Mutations in a minibinder against a Thermaceae beta-xylosidase

The target was a beta-xylosidase from Thermaceae.

Target sequence: MARRLQDFYAEAETALEFEPQNFQQMAGLVCFYDTGNWVYLRVSRDEQLGKTLNILTCDNGHYDEPLAQEIPIEGLGRVYLRVRFARETFSFAYSANGQDWQPIPLQFPAYKLSDDYCRGLGFTGTFIGLCAQDLSGSRLPADFDFFSYRAKE

Starting minibinder sequence: RRYTMYGNVSLMFSNEEGTKSIVLDELDDGKFKVDVEDGDEVTTYDKDKLFEDISSEDIRELSEKYLN

Computed backbone of the complex, before any changes:
Amino acid sequence: MARRLQDFYAEAETALEFEPQNFQQMAGLVCFYDTGNWVYLRVSRDEQLGKTLNILTCDNGHYDEPLAQEIPIEGLGRVYLRVRFARETFSFAYSANGQDWQPIPLQFPAYKLSDDYCRGLGFTGTFIGLCAQDLSGSRLPADFDFFSYRAKE
Amino acid sequence: RRYTMYGNVSLMFSNEEGTKSIVLDELDDGKFKVDVEDGDEVTTYDKDKLFEDISSEDIRELSEKYLN
Repeated sequence: MARRLQDFYAEAETALEFEPQNFQQMAGLVCFYDTGNWVYLRVSRDEQLGKTLNILTCDNGHYDEPLAQEIPIEGLGRVYLRVRFARETFSFAYSANGQDWQPIPLQFPAYKLSDDYCRGLGFTGTFIGLCAQDLSGSRLPADFDFFSYRAKE
Repeated sequence: RRYTMYGNVSLMFSNEEGTKSIVLDELDDGKFKVDVEDGDEVTTYDKDKLFEDISSEDIRELSEKYLN
């Protein structure tokens, strides 16, 4: 009998200190199946909004940004990022202090990060991890104070 | 435990307990540095090895080898 995705519970959390100077610099929390299938909550800098959170997705190679607007977080030197899997869906939240969480109003289907849906090599399973990019080449450090992961069946 | 990530592209994956991790950092020449952590020990997998691209299969193989 295959395990149902709806019985899967997991939570991951990190605290990020990252001061992006432009939109080519990103760091955050990623749910990752393969290079064509992932969901990424990241900190970057928008020319108009300043320091922001956004959610970037790739769905069998199709890139999307499902939030209508990036979330301004200018003034937060440290931001806590969380993902929570509960049965059939997963969702993100952020916090300035690690105690008072602001939910991001999007739900993602967990099956879209599974072997049954993804068209890549087909048996990697879902990873939750940390990601950072600096496409400007300046090697801007992203400092994650911790990474915690907890699964419950 | 603190992680500092800097590179053109960097990824970190951990086991469920948070006791083992894999960190992949893309260098300026497009090669990837791979560090493997197991408790207090950190090993650079192969500083001289060329990973011209990191595939999903490479991530799976590293995860199976080091995160169990």

All structures, and all effects on the binding interface, were predicted by computation rather than measured.

1. The first design introduced G7->S, N8->H, F13->Y and L27->N into the starting binder, which served as the initial baseline. Predicted affinity fell. The mutations altered a loop at positions 7 and 8 and added polarity to strands 2 and 3. Neither this design nor the baseline could be placed reliably on the target, so no contact explained the loss.

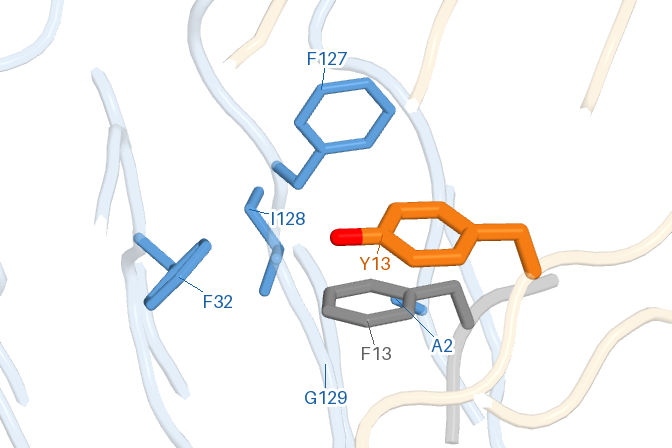
Binder mutation F13->Y, with the old side chain in gray, the new one in orange, and target residues including F32, F127 and I128 in blue. The close-ups each come from a single predicted structure, whose polar contacts are dashed; the discussion ignores those that don't recur across predictions.

2. Y3->V, M5->F, S10->V and I59->R together gave a predicted loss. In effect, an aromatic ring moved along strand 1 from position 3 to position 5, strand 2 lost a hydroxyl, and the helix exchanged a hydrophobic side chain for a charged one. The binding mode remained uncertain.

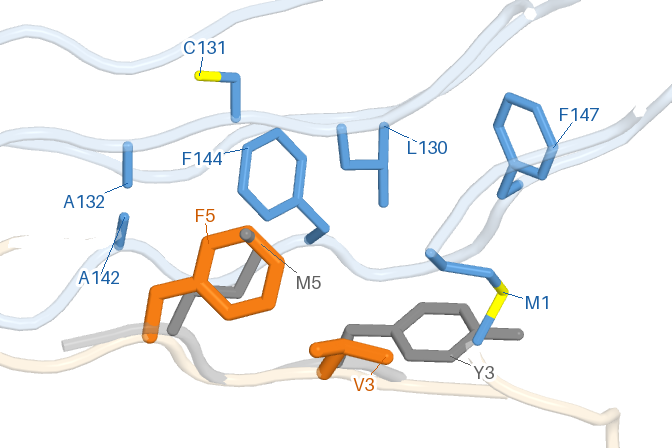
Binder mutations M5->F and Y3->V, with target residues including L130, A132, F144 and F147.

3. With M12->W, F13->E, S14->D and E57->A, predicted affinity dropped. Strand 2 received a bulky indole followed by adjacent acids, while the helix lost a negative charge. The acids may have made the strand harder to bury, but there were no dependable contacts to support that inference.

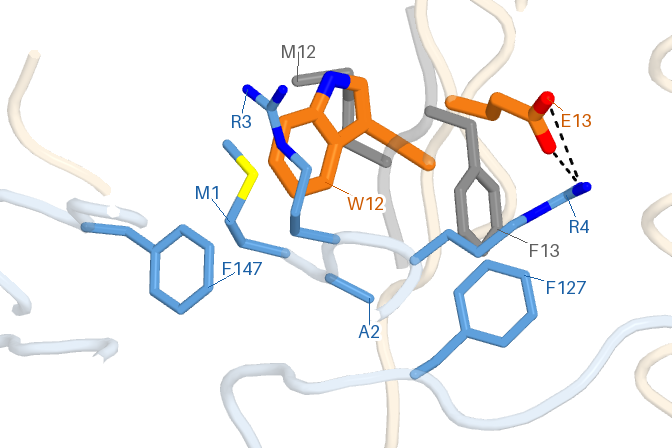
M12->W and F13->E, with the old binder laid onto the new pose and target residues including R3, R4, F127 and F147.

4. The combination of R2->Y, Y3->W, T4->W and L11->W lowered predicted affinity. It lined strand 1 with large aromatic side chains and added another to strand 2. The extra nonpolar surface did not produce a well-defined complex.

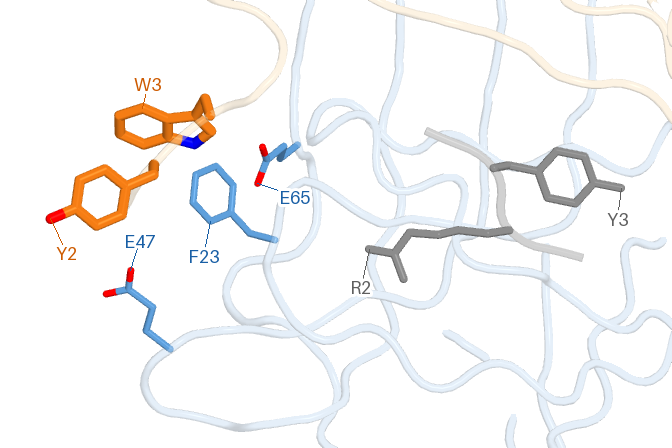
R2->Y and Y3->W, with the old binder laid onto the new pose and target residues F23, E47 and E65.

5. R2->W, Y3->F, S10->V and R60->I also resulted in a predicted loss. Each mutation removed a charge or a hydroxyl, across strands 1 and 2 and the helix. The more hydrophobic binder still had no settled position on the target.

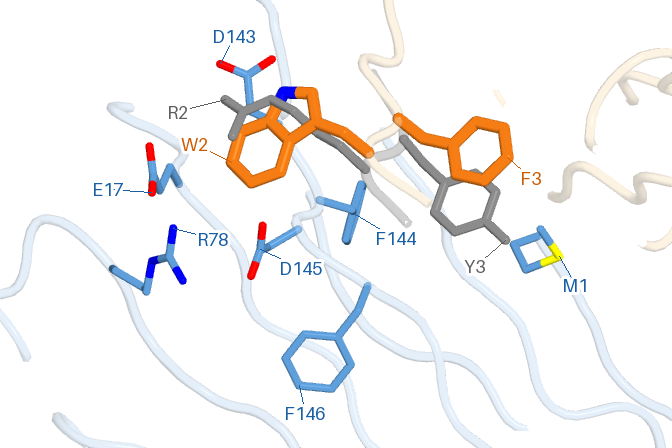
Binder mutations R2->W and Y3->F, with target residues including E17, D143, F144 and D145.

6. When Y3->V was paired with F13->V, predicted affinity fell. Valine generally suits beta strands, but it offers much less surface than the rings it replaced in strands 1 and 2. Without a reliable complex, the cause stayed open.

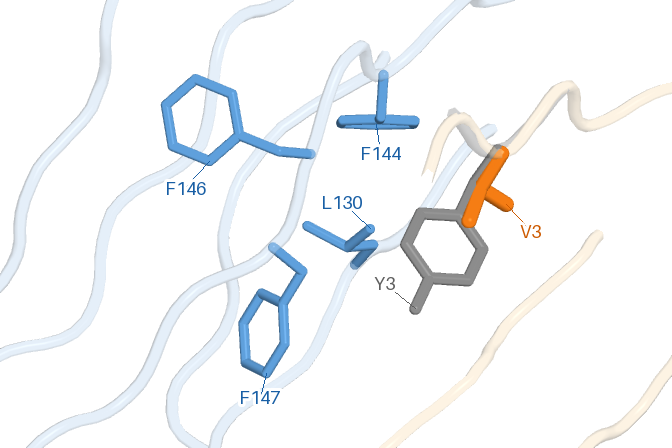
Binder mutation Y3->V, with target residues L130, F144, F146 and F147.

7. A design carrying R2->Y, Y6->V, S10->F and S56->Y showed a predicted loss. It added rings to strand 1, strand 2 and the helix and removed one from a loop. Its placement was too uncertain to interpret, and the starting sequence remained the baseline.

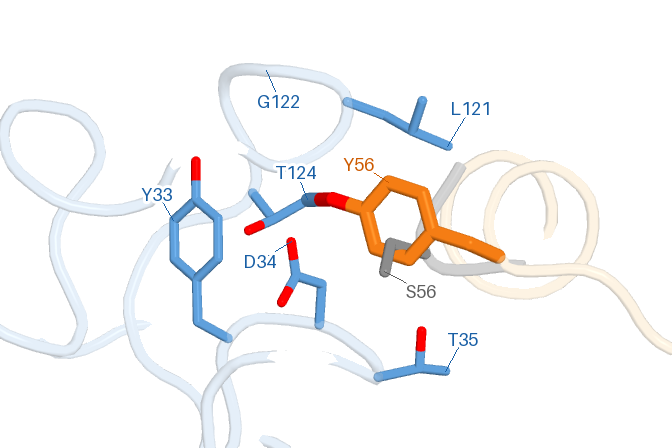
Binder mutation S56->Y, with target residues including Y33, D34, T35 and T124.

8. M5->L and F13->L raised predicted affinity, and the binder now adopted a well-defined pose. In strand 1, L5 nestled against target L130, C131, A132 and F144, and its backbone hydrogen-bonded to that of target A142. In strand 2, L13 rested against target F32 and F127. Leucine is branched and less flexible than methionine, which may have suited the hydrophobic patch around position 5, although neither mutation was tested alone. Both were carried into the new baseline.

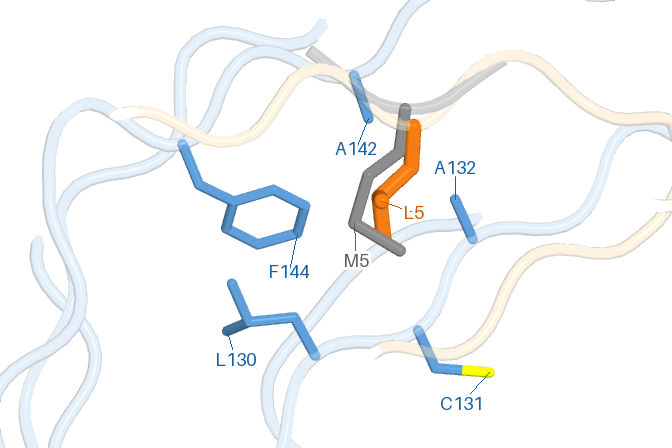
Binder mutation M5->L, with target residues L130, C131, A132, A142 and F144.

9. Y3->L, T4->S, L5->F and R60->E left predicted affinity about the same. In strand 1, L3 kept the backbone hydrogen bond to target F144 but lost the tyrosine's packing against target L130 and F147. Binder S4 preserved the hydrogen bond to target D143, and F5 retained the leucine's contacts except for target C131. In the helix, R60 had lain against target L121 and T124, whereas E60 sat against the like-charged target D34. Elsewhere, binder R1 and S14 gained backbone hydrogen bonds to target F147 and I128, respectively, binder E16 formed a salt bridge with target R3, and binder N8 lost contact with target R139. These changes may have offset one another, and the baseline was retained.

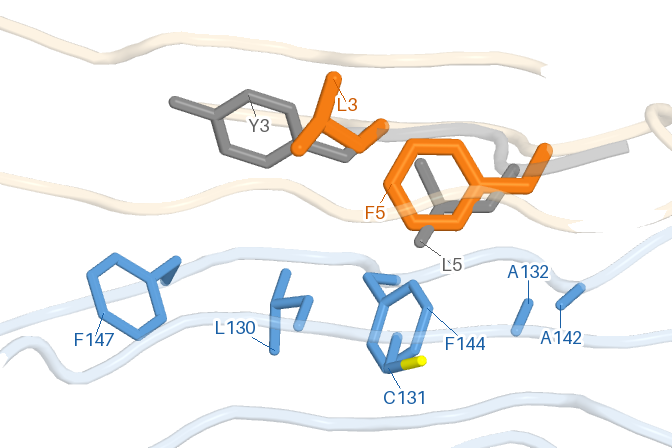
Binder mutations L5->F and Y3->L, with target residues including L130, C131, F144 and F147.

10. Y3->T with I59->K brought a predicted loss. In the baseline, Y3 in strand 1 had covered target L130 and F147, and I59 in the helix had leaned on target F32. The new design could not be positioned with confidence. A small polar residue and a charged one were plausibly poor partners for those hydrophobic surfaces, but their effects were not separated.

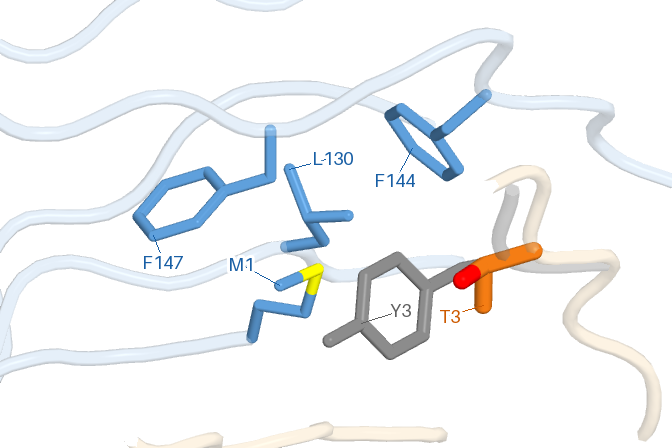
Binder mutation Y3->T, with target residues including L130, F144 and F147.

11. After Y6->H, S10->I, L13->Y and D28->V, predicted affinity fell sharply, and the defined pose disappeared. In the baseline's loops, Y6 had contacted target P141, while D28 had only grazed target R139. In strand 2, S10 had paired with the backbone of target A132, and L13 had met target F32 and F127. A tyrosine hydroxyl may have been costly to bury beside those rings. Design 1 also contained Y13, but in both cases other mutations could have been responsible.

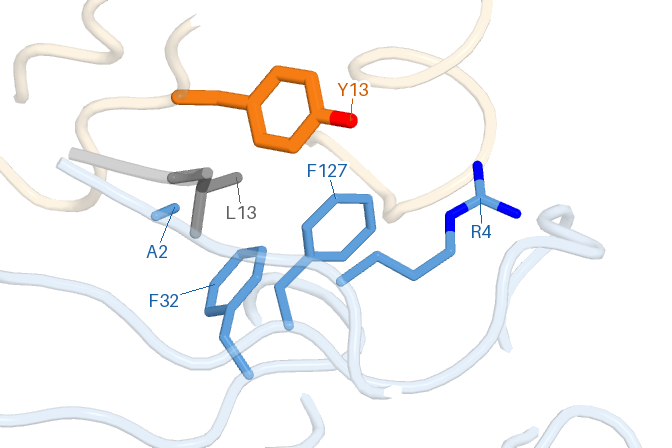
Binder mutation L13->Y, with target residues A2, R4, F32 and F127.

12. R1->Y, N8->L, L13->F and E52->S produced a large predicted gain. The restored F13 kept the contacts with target F32 and F127 and also reached I128 and G129, suggesting that a ring filled this site more fully than leucine. At the binder's N-terminus, R1 had only brushed target D145, F146 and F147, whereas Y1 hydrogen-bonded to target E17 and lay against E17, D143 and F144. In the binder's loops, L8 kept the backbone bond to target D134 but lost contact with R139, and S52 made a backbone hydrogen bond to target T35 where E52 had had no lasting contact. Binder R2 traded its packing and salt bridge with target D145 for a backbone bond to F144. Binder S56 gave up a hydrogen bond to target T35 and gained packing and a backbone bond with target Y33. No single mutation could be credited, and all four entered the baseline.

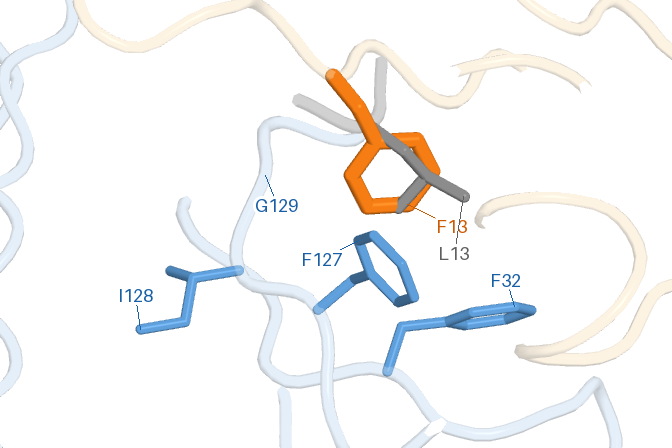
Binder mutation L13->F, with target residues F32, F127, I128 and G129.

13. Y1->N, S10->W, M12->I and S56->M caused a large predicted loss and left no reliable complex. The mutations removed the ring that had met target E17 and altered strand 2 where it had paired with target A132 and L130. They also replaced the helix serine that had sat against target Y33 and T124 and hydrogen-bonded to the backbone of G125. Large side chains at positions 10 and 56 may have crowded places where the two backbones approached closely.

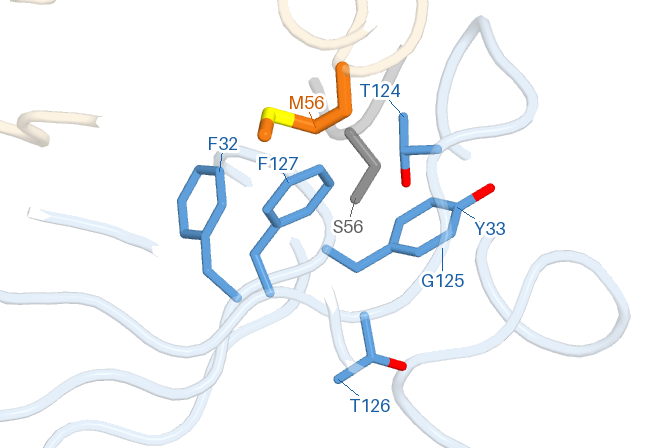
Binder mutation S56->M, with target residues including Y33, T124 and G125.

14. With L5->W, M12->W, F51->N and S52->H, predicted affinity dropped steeply, and the binding mode became uncertain. Binder L5 had occupied the patch formed by target L130, C131, A132 and F144, and M12 had lain against target L130 and F147. Tryptophan may have been too bulky at either strand position. The loop mutations could also have contributed, since F51 had lightly touched target T35 and S52 had hydrogen-bonded to it.

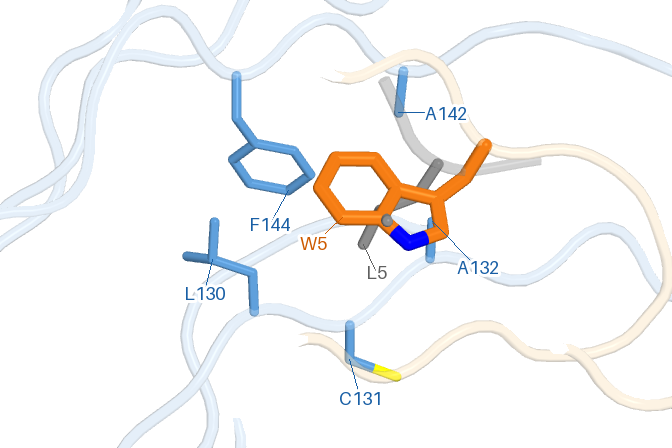
Binder mutation L5->W, with target residues including L130, C131, A132 and F144.

15. S14->A and T43->S made no appreciable difference to predicted affinity. In strand 2, alanine only skimmed target F147, as serine had, and position 43 in strand 5 made no persistent contact with either side chain. Binder S63 gained packing against target F127 without evident benefit. The baseline stayed as it was.

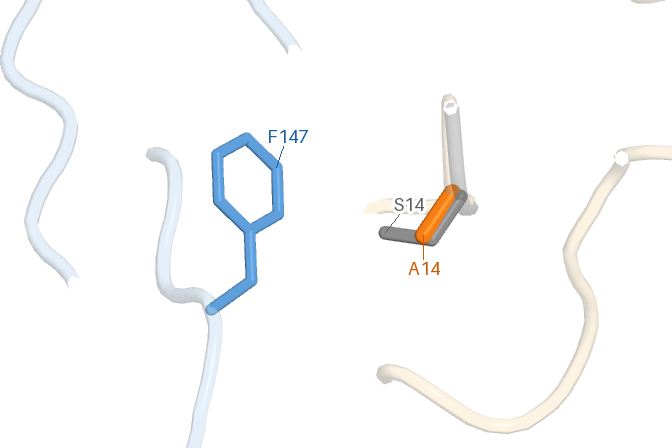
Binder mutation S14->A, with target residue F147.

16. When M12->L, S14->A, D46->Y and K47->Q were combined, predicted affinity rose. In strand 2, L12 kept the methionine's backbone bond to target L130 and its packing against L130 and F147, while A14 now sat more closely against target F147. Positions 46, in strand 5, and 47, in the following loop, had no steady target contact before or after. Binder R2 gained a backbone bond to target D145, and Y3 lost contact with target L130. Because S14->A had appeared in the neutral design 15, it was probably insufficient alone. Leucine may have helped the strand settle, although indirect effects from positions 46 and 47 remained possible. This design became the baseline.

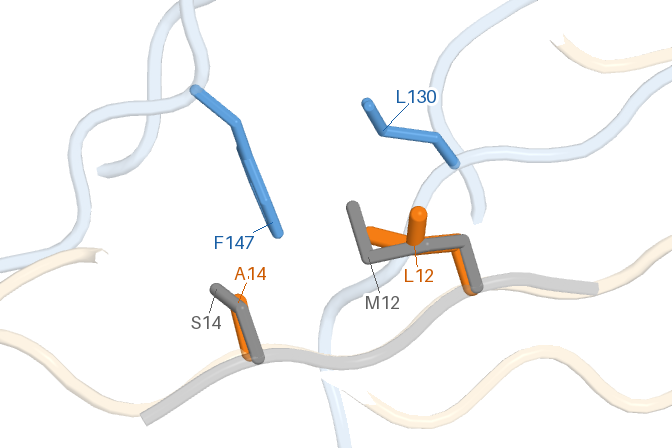
Binder mutations M12->L and S14->A, with target residues L130 and F147.

17. L5->M, V9->E, S10->P and S56->A led to a large predicted loss, with no dependable pose. Binder V9 and S56 had contacted target Q133 and Y33, respectively, and S10 had paired with the backbone of target A132. Proline lacks an amide hydrogen and probably disrupted that pairing in strand 2. Position 5, in the patch around target L130 and F144, also reverted to the methionine of the poorly placed starting binder, but its share of the loss was unknown.

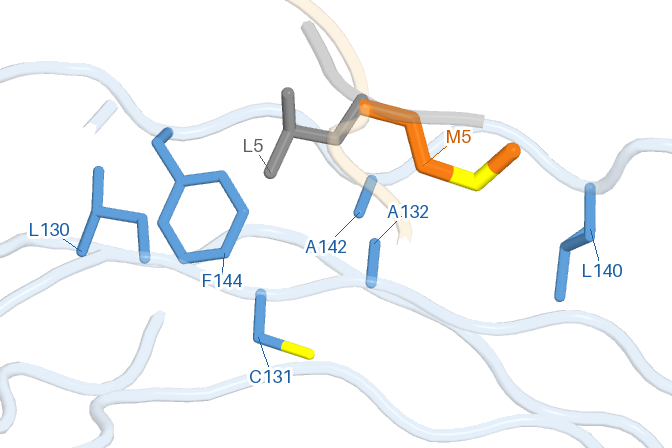
Binder mutation L5->M, with target residues including L130, C131, A132 and F144.

18. For Y1->M, Y3->I, T4->S and G7->E, predicted affinity fell far below the baseline, and the binder's placement was no longer trustworthy. The design removed the rings that had contacted target E17 and D143 from position 1 and target F147 from position 3. Binder G7 had made a backbone bond to target D134, and its loop may have needed a conformation more accessible to glycine than to glutamate. T4->S seemed a less likely cause, because serine had kept the bond to target D143 in design 9.

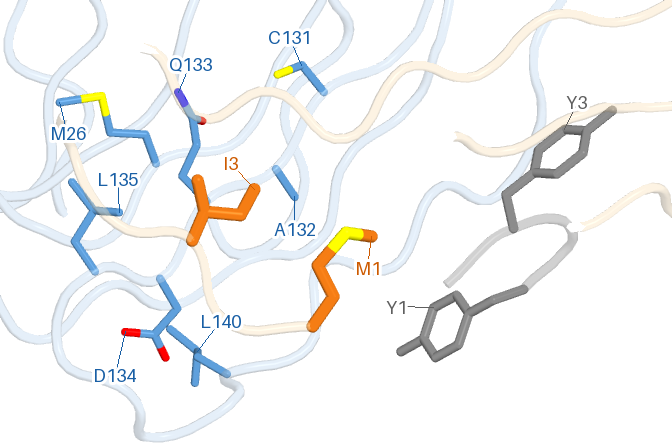
Y3->I and Y1->M, with the variant laid onto the earlier design's pose and target residues including A132, Q133, D134 and L135.

Design 16 was the best overall, with a large predicted gain over the start and a confidently modelled interface. It carried R1->Y, M5->L, N8->L, M12->L, S14->A, D46->Y, K47->Q and E52->S.

Final sequence: YRYTLYGLVSLLFANEEGTKSIVLDELDDGKFKVDVEDGDEVTTYYQDKLFSDISSEDIRELSEKYLN

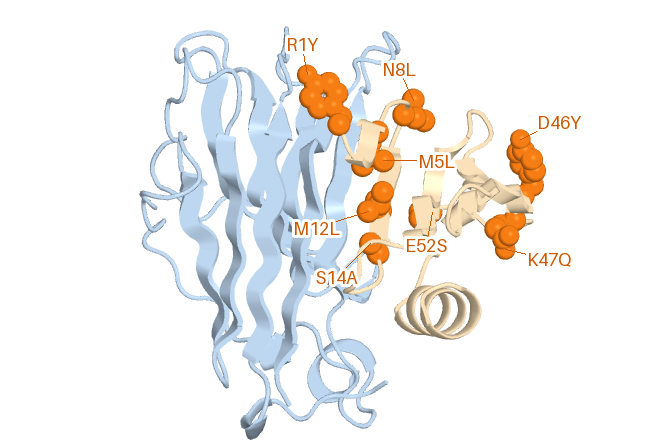
The whole final complex, with the target in pale blue, the binder in pale orange, and side chains that differ from the start as orange spheres.

Overall, the predictions favored a binder that paired its backbone with the target's strands. Binder positions 2, 3 and 5 bonded to the target segment from A142 to D145, and positions 7, 8, 10 and 12 to the segment from L130 to D134. The side-chain preferences were inferences, since mutations always came in groups. Leucine at positions 5 and 12, tyrosine at 3 and alanine at 14 suited the hydrophobic surface around target L130, F144 and F147, although L3 and F5 were tolerated in one design. Phenylalanine at 13, flanked by binder L11 and I59, suited target F32 and F127. Polar contacts came from tyrosine at 1 to target E17, a small hydroxyl residue at 4 to target D143, and serine at 52 to target T35. Small residues were favored at positions 7, 10 and 56, close to the target's backbone.

The predictions disfavored designs with tryptophan in the pairing strands, proline or bulky residues at 10, beta-branched residues at 3, tyrosine or glutamate at 13, or a positive charge at 59. They favored hydrophobic side chains sized to their sites, on a backbone free to pair with the target, over a general increase in hydrophobic bulk.